# Antibody edits against a bacterial WYL domain-containing protein

The target is a bacterial WYL domain-containing protein, possibly a single domain of it. The site combines a helix near its N-terminus with a long loop region near its C-terminus.

Target sequence: MANHYEIFISAIHGMKQVKITFDSKEKGIIERICIPFDFGQSRRYKDGLDRFHFYDLDSPDGKHNLSILPEQLHGLEIIEIPFEPKDYVNWTPNWIVVRDWGLYS

Starting antibody Fv: VH: QVQLVQSGAEVKKPGASVKVSCKAFGYNFTDHNMHWVRQAPGQGLEWVGWIKPPNGNARYAQKFQGRVTMTRDTSISTAYMELSRLRSDDTAVYYCARDKGVFGKKSLNYWGQGTMVTVSS VL: DIQMTQSPSSVSASVGDRVTIACQASQSVLPVLNWYQQRPGKAPQLLIYKASSLASGVPSRFSGSGSGTDFTLTINSLQPEDFATYYCQQQVSVPLTFGGGTKLEIK

Predicted starting complex, target first:
């Protein structure tokens, strides 16, 4: 768990996919391949807690947004498979984590 | 040579608005984010926000949200910061600063000369 | 928000001295920790970016080090023109934040 944040930031800057292992309250411990999106407070949850936000490439039901509290995240590793932000960002982003994603920064 | 030239000093009353300009020279204006940073007399540096010149999208520090608007005119390579409902504690030098914009080298590498905004009754 | 704490707030030193300025972040800011120099009455100038890389034109007596949350700026063989205030700054997460500054005075 020590440097999940640093690995996450590195994946954002490098535009690399990640493999995460996390505690899904509904499904127990599971793995997903994701696009790293952001780290910070969610507009949806009013608890003031910071979350890791991902695009879940492995979603079995087509719900791609995945927001995970740090304590739910058991593993995070960079997969050396790049992604293009244009393929996943279809809105005007307002990121908390600074990045250079061109038009999608 | 990269150069940022800001508009002149302003004296305002509480409740008024101020609009500071920053004209960029010596580089492609749309290739770099423009930041605004302020410094109250005798105090440290405080980030106000940035603007992305290609699309005009801006991000502000929370304490300025609702009072600051950052815009740009790409045809004249100029960024603007407007601060409304001024208070005496908005008295500061306001700097524009260019982001380096290169992967792994994010930094504010060129600064304007600063614009003093004095808010007094 | 990431809080940046600098120490000391001021330091008095002689020409030729070695000076070290510390900056601590409330959470990791790797790799985007910058240092700026501000001479009295002037705009800040970029000194160091990415914790340890010297900006263009910066003398080699300046160096930066550190990682994660703990960073230092070192000036070897202090010169009269180094009389200034020094700021660290993180650029990892919005809002961008600066340390409170370290004023360096020549004895």
């Amino acid at each position: 768990m020590a440097n999940h944040y640093e690995i996450f930031i590195s994946a954002i800057h490098g535009m690399k996919q990640v493999k995460i292992t996390f505690d899904s309250k509904e499904k127990g411990i599971i793995e997903r391949i994701c696009i790293p999106f952001d780290f910070g407070q969610s507009r949806r949850y009013k608890d003031g807690l910071d979350r890791f936000h991902f695009y879940d490439l492995d979603s079995p039901d087509g719900k791609h947004n995945l927001s995970i509290l740090p304590e739910q995240l058991h593993g995070l590793e960079i997969i050396e498979i790049p992604f293009e932000p244009k393929d996943y960002v279809n809105w005007t982003p307002n990121w908390i984590v600074v990045r250079d994603w061109g038009l999608y920064s | 040579q990269v150069q940022l030239v800001q508009s002149g000093a302003e004296v305002k009353k509480p409740g008024a608005s101020v609009k500071v300009s920053c004209k960029a020279f010596g580089y492609n204006f749309t290739d770099h984010n423009m930041h605004w940073v302020r410094q109250a007399p005798g105090q440290g540096l405080e980030w106000v926000g940035w603007i992305k010149p290609p699309n005009g999208n801006a991000r502000y520090a929370q304490k300025f949200q609702g009072r600051v608007t950052m815009t740009r005119d790409t045809s004249i390579s100029t960024a603007y910061m407007e601060l409304s409902r001024l208070r005496s504690d908005d008295t500061a030098v306001y700097y524009c600063a260019r982001d380096k914009g290169v992967f792994g080298k994010k930094s504010l590498n060129y600064w304007g000369q600063g614009t003093m905004v004095t808010v007094s009754s | 928000d990431i809080q940046m704490t600098q120490s000391p707030s001021s330091v008095s030193a002689s020409v030729g001295d070695r000076v070290t300025i510390a900056c601590q972040a409330s959470q990791s800011v790797l790799p985007v920790l910058n240092w700026y120099q501000q001479r009295p009455g002037k705009a800040p100038q970029l000194l160091i970016y990415k914790a340890s890389s010297l900006a263009s034109g910066v003398p080699s007596r300046f160096s930066g080090s550190g990682s994660g949350t703990d960073f230092t700026l070192t000036i070897n063989s202090l010169q009269p023109e180094d009389f200034a205030t020094y700021y660290c700054q993180q650029q990892v997460s919005v809002p961008l934040t600066f340390g409170g500054g370290t004023k360096l005075e020549i004895k």

All structures and binding changes here are computed by a model, and none is measured. Numbering runs sequentially along each chain, and antibody residues are marked VH or VL. Each design makes one edit to the parent, meaning the best design so far.

## The light-chain loops and CDR-H2

What does VL S28I do in CDR-L1?

It brings a large predicted loss. The parent's serine rests against Y5 and E6 in the target helix and hydrogen-bonds to E6. Isoleucine is bulkier and has no hydroxyl, which may explain the result, although the model cannot place this design reliably.

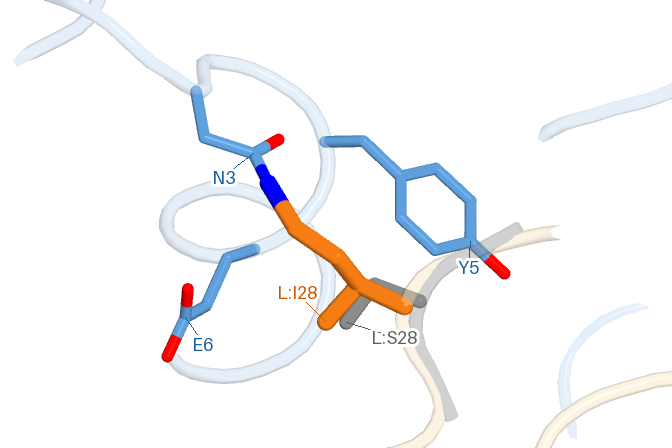
VL S28I near target N3, Y5 and E6, with the old side chain gray, the new one orange and target residues blue. Dashes in these pictures mark polar contacts in a single prediction; only those that persist from model to model count as bonds in the text.

How does VL V92L fare in CDR-L3?

It is predicted to destabilize the complex greatly. Valine packs against target I9 while its backbone hydrogen-bonds to that of target V98, bridging helix and loop. No dependable complex emerges with leucine. Its longer, differently branched side chain may be unable to fit against the helix while the backbones stay paired.

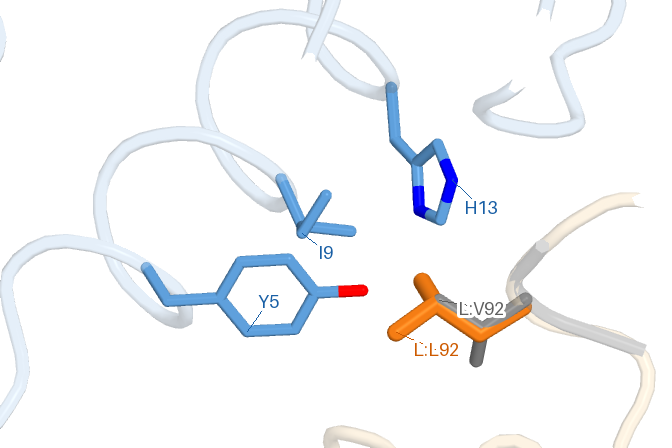
VL V92L laid onto the parent's pose, with target Y5, I9 and H13.

What about VL Q91E, one position earlier?

Predicted binding is about the same, so the parent stays. Glutamine and glutamate both only graze target V98. Elsewhere, VL Q27 gains a hydrogen bond to target Y5 and VL L30 settles against target E6 and I9, without a net benefit.

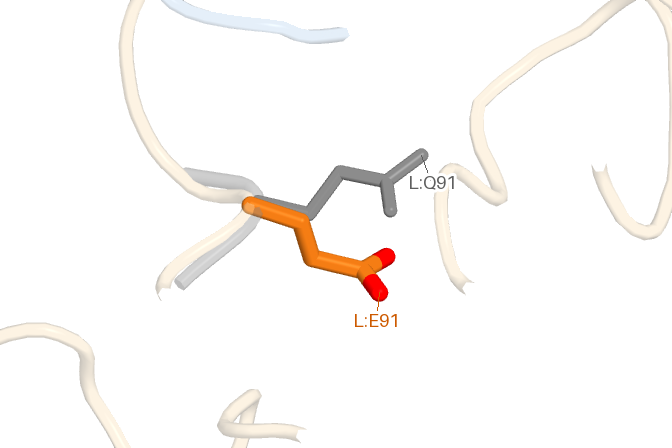
VL Q91E, with no target residue close enough to draw.

What follows from reversing a CDR-H2 charge with VH K52E?

The predicted loss is large. Lysine lies against S105, the last residue of the target sequence, and donates a hydrogen bond to its backbone. Glutamate cannot donate that bond and may be repelled by nearby oxygens. This is an inference, since the new design's placement is uncertain.

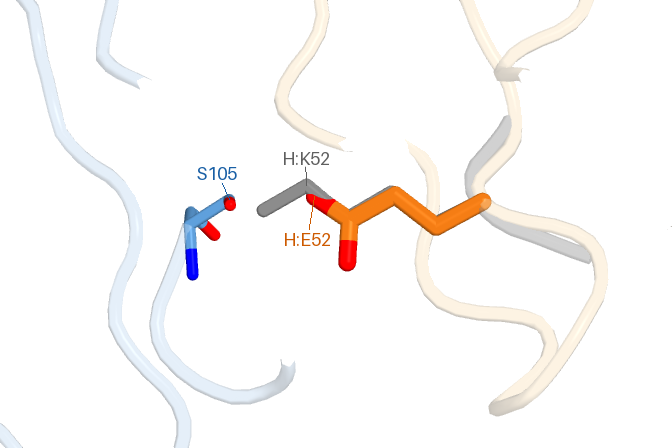
VH K52E laid onto the parent's pose, with target S105.

How does CDR-L1 respond to VL L30R?

The edit is predicted to diminish binding sharply. Leucine makes only glancing contact with target E6 and I9, and the arginine design has no trustworthy bound structure. Such light contacts do not explain so large an effect, but a nearby glutamate is evidently no guarantee that arginine will suit.

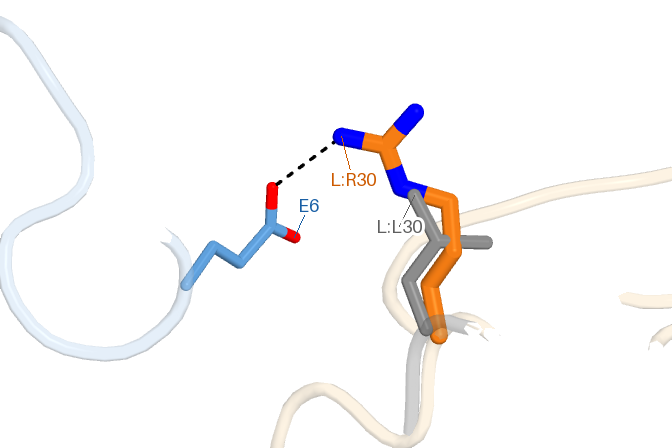
VL L30R beside target E6.

What happens when VH R59S shortens a CDR-H2 side chain?

Predicted binding barely moves, and the edit is not kept. Arginine packs against target N94, hydrogen-bonds to it, and bonds to the backbone of target N94 and W95. Serine retains only hydrogen bonding to N94. Packing also lapses between VH W50 and target V98, and between VL S28 and target Y5. Arginine's bonds may be worth little once the cost of immobilizing a long, charged side chain is paid.

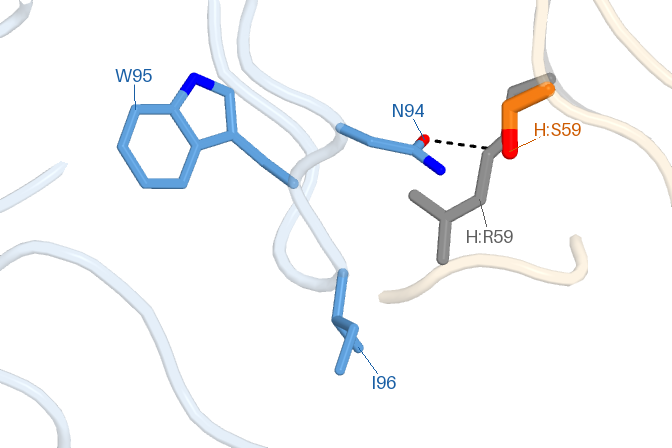
VH R59S with target N94, W95 and I96.

What does the hydrophobic edit VL Q91I bring?

It brings no clear predicted change, so the parent stands. Isoleucine, like glutamine, just brushes target V98. Other contacts reshuffle: the VH A58 backbone bonds to target N94, VH F103 meets target G102, and VL L30 meets target E6. Meanwhile, VH R59 loses hydrogen bonds to target N94 and the W95 backbone, and VL S28 leaves target Y5. These shifts may cancel out.

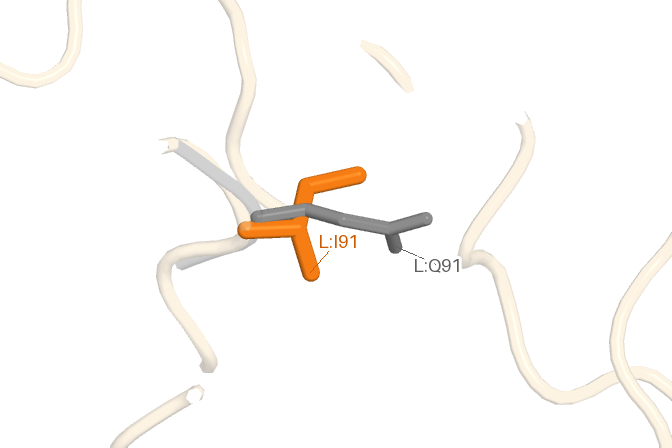
VL Q91I, with no target residue near enough to show.

## CDR-L1 and the heavy-chain loops

How does an aromatic ring fare in VL V32Y?

It is predicted to diminish binding. This CDR-L1 valine scarcely reaches H13 on the target helix, whereas tyrosine packs against it. The added contact does not explain the loss, though accommodating a large ring could strain the loop.

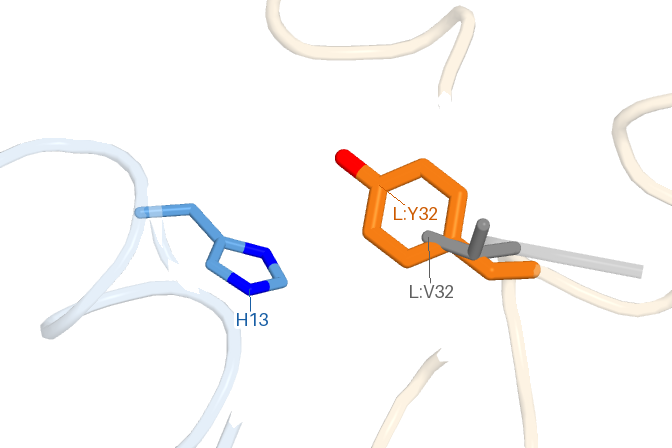
VL V32Y beside target H13.

What comes of exchanging aromatics with VH W50Y?

A large predicted loss follows. The CDR-H2 tryptophan lies against target V98, and with tyrosine the model finds no convincing way to bind. The smaller, more polar ring may cover the valine less well or give less support to neighboring antibody loops.

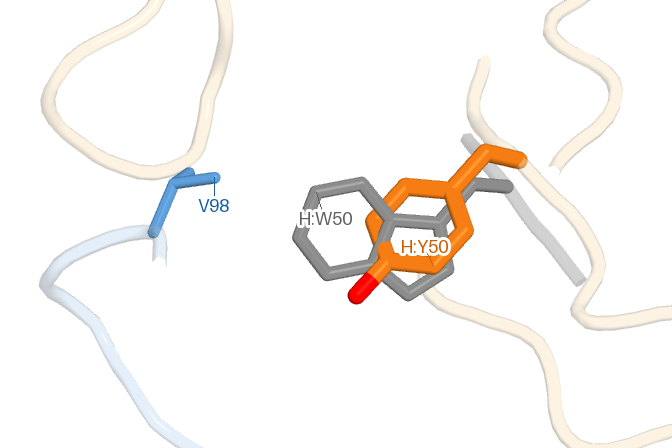
VH W50Y beside target V98.

And VL V32L, back in CDR-L1?

The edit is predicted to be neutral and is not carried forward. Leucine, like valine, only skims target H13. VL L30 gains packing against target E6 and I9, while VL S28 loses it with target Y5 and VL V92 with target I9. The position seems to tolerate a modest aliphatic side chain better than tyrosine.

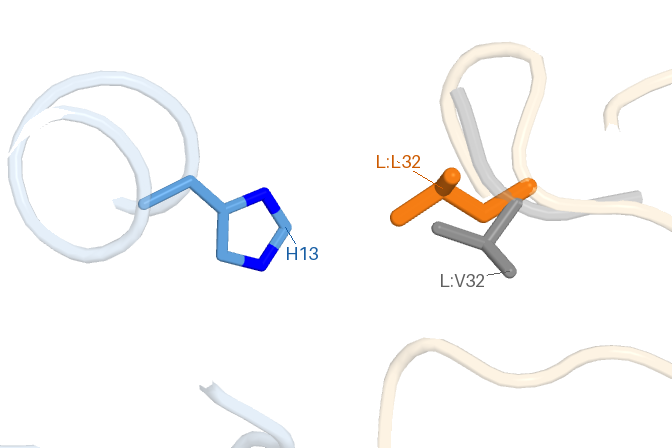
VL V32L beside target H13.

What does phenylalanine do in VH W50F?

It is predicted to destabilize the complex severely. Tryptophan's contact with target V98 again gives way to an unreliable structure. Phenylalanine has no hydroxyl, so tyrosine's polarity cannot be the shared cause. Both results suggest a need for the size and shape of the indole ring.

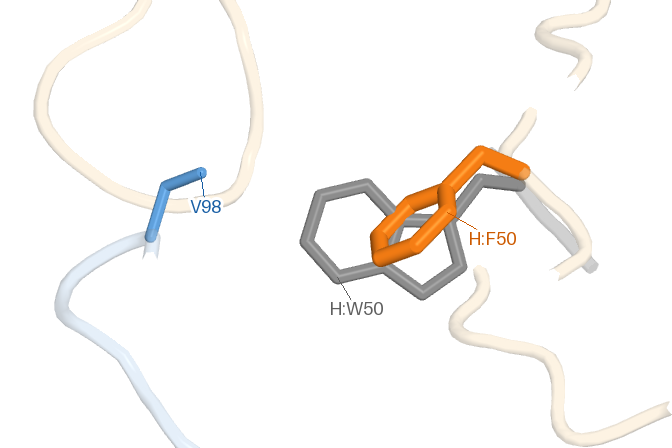
VH W50F beside target V98.

What is the effect of VH G101R in CDR-H3?

It produces a large predicted loss, leaving the starting design as the parent. Glycine lies just within reach of target D100. Arginine could in principle form a salt bridge there, but no credible complex is found. The loop may need glycine's small size or backbone freedom.

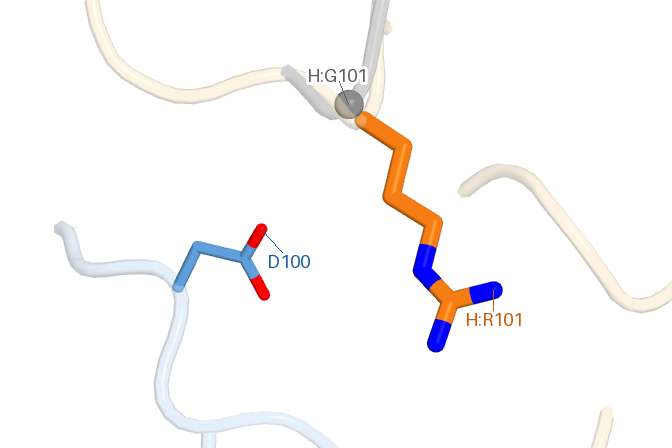
VH G101R beside target D100.

## CDR-L3, CDR-H3 and CDR-H2 along the target loop

What does VL S93L change in CDR-L3?

It gives a predicted gain, and this design becomes the parent. Serine only brushes target Y5, I96, V97 and V98, whereas leucine packs against I96 and V97. Covering these nonpolar residues with a nonpolar side chain plausibly outweighs the packing lost between VL V92 and target I9.

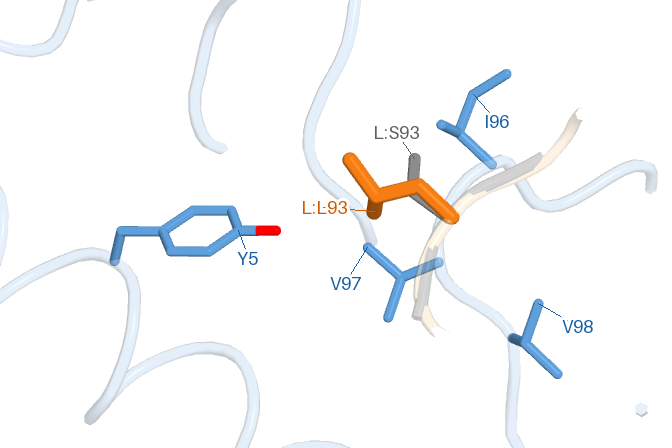
VL S93L with target Y5, I96, V97 and V98.

How does VH G104K fare in CDR-H3?

It is predicted to boost binding and joins VL S93L in the parent. Neither glycine nor lysine holds a lasting contact with the target, and VH K106 loses its packing against target D100, so the contacts do not explain the gain. A change in loop shape or longer-range attraction to the acidic target is possible.

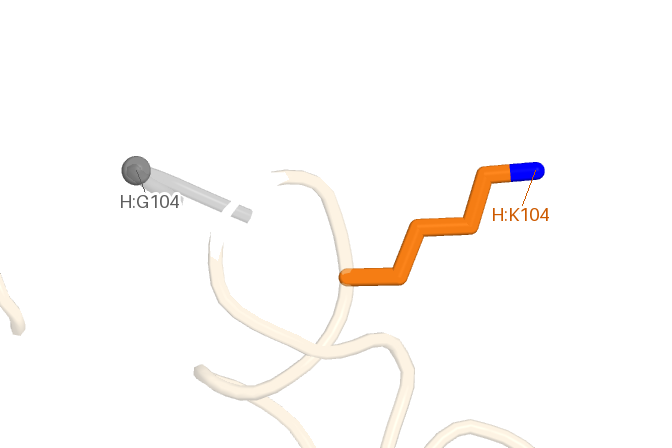
VH G104K, with the old binder laid onto the new pose and no target residue close enough to draw.

What about an amide in CDR-H2, through VH R59Q?

The edit is predicted to stabilize the complex and is kept. Glutamine preserves arginine's packing against target N94 and its bond to the target W95 backbone, but gives up the hydrogen bond to N94. VH N57 now rests on target T92, and VH K106 bonds to the target R99 backbone. Glutamine may offer the reach that serine lacks without the cost of confining arginine.

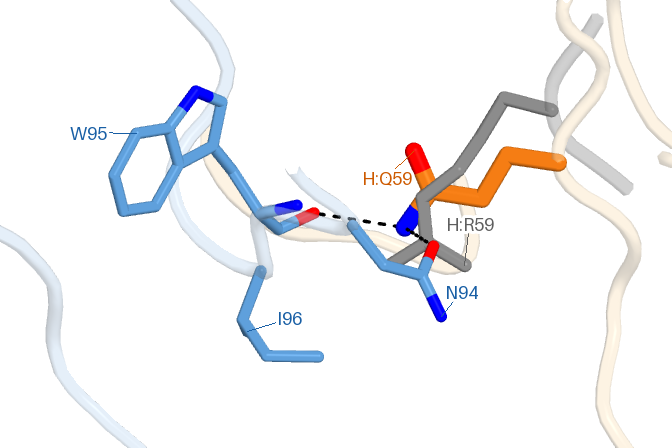
VH R59Q with target N94, W95 and I96.

How does VH G101R behave in this newer parent?

It is predicted to diminish binding and is dropped. Arginine, like glycine, hardly engages target D100. VH W50 loses its packing against target V98, VH K106 its bond to the target R99 backbone, and VL S28 its backbone bond to target Y5. These scattered losses suggest that arginine disturbs how the whole antibody sits.

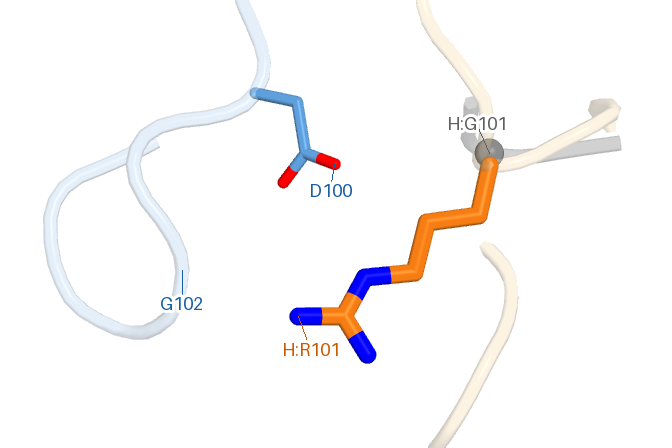
VH G101R with target D100 and G102.

## The light-chain rim

What does VL P31D do in CDR-L1?

It yields a predicted gain and enters the parent. Neither proline nor aspartate contacts the target consistently, so the contacts offer no explanation. Removing proline's ring constraint might help the loop present neighboring residues to the target helix, though the added charge could also matter.

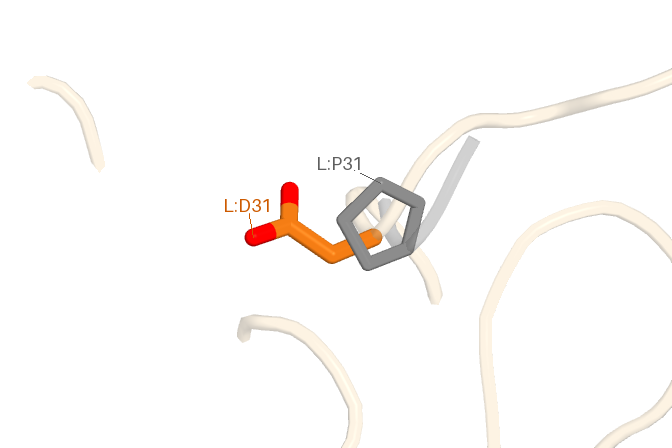
VL P31D, with no target residue close enough to draw.

And a positive charge in CDR-L3, with VL Q91R?

Predicted binding is essentially unchanged, so glutamine stays. Both side chains merely graze target V98, and VH K106 loses its packing against that residue. With acidic, hydrophobic and basic replacements all neutral, this side chain appears to contribute little.

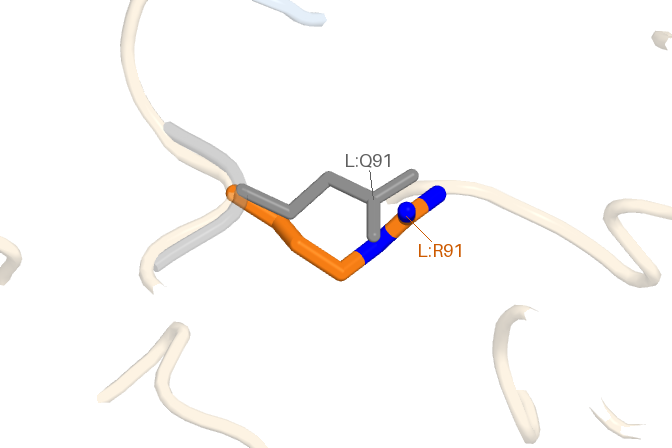
VL Q91R, with no target residue near enough to show.

## The whole interface

Which design comes out best?

It carries VL S93L, VH G104K, VH R59Q and VL P31D. Together they give a large predicted gain over the start, and the interface is modelled with confidence.

Final sequence: VH: QVQLVQSGAEVKKPGASVKVSCKAFGYNFTDHNMHWVRQAPGQGLEWVGWIKPPNGNAQYAQKFQGRVTMTRDTSISTAYMELSRLRSDDTAVYYCARDKGVFKKKSLNYWGQGTMVTVSS VL: DIQMTQSPSSVSASVGDRVTIACQASQSVLDVLNWYQQRPGKAPQLLIYKASSLASGVPSRFSGSGSGTDFTLTINSLQPEDFATYYCQQQVLVPLTFGGGTKLEIK

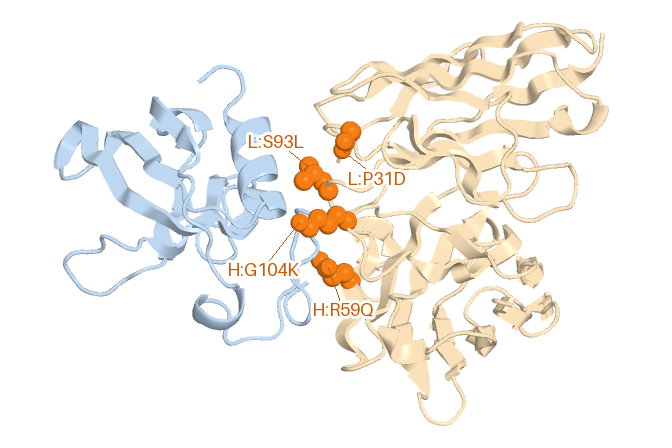
The whole final complex, with the target pale blue, the binder pale orange and side chains that differ from the start as orange spheres.

What does this target want from a binder?

Along target I96 to V98, the predictions favor backbone pairing supported by hydrophobic side chains. VL V92 and VL V94 supply the backbone hydrogen bonds, and VL L93 covers target I96 and V97. Shape matters, since leucine is favored at VL 93 but strongly disfavored at VL 92.

At the target helix, they favor small, polar VL S28 against Y5 and E6, and nonpolar VL L30 against E6 and I9. VL Q27 adds a hydrogen bond to target Y5.

From CDR-H2, they favor hydrogen-bond donors aimed at the target backbone: VH K52 to P93 and S105, VH N57 to P93, and VH Q59 to W95. In CDR-H3, VH K106 lies along target V98 to D100. Tryptophan at VH 50, glycine at VH 101, lysine at VH 104 and aspartate at VL 31 are also preferred, although none is a main contact in the final complex. VL 91 accepts varied chemistry.

The predictions argue against isoleucine at VL 28, tyrosine at VL 32, smaller rings at VH 50 and glutamate at VH 52. They also disfavor arginine at VL 30 or VH 101, even though an acidic target residue lies near each.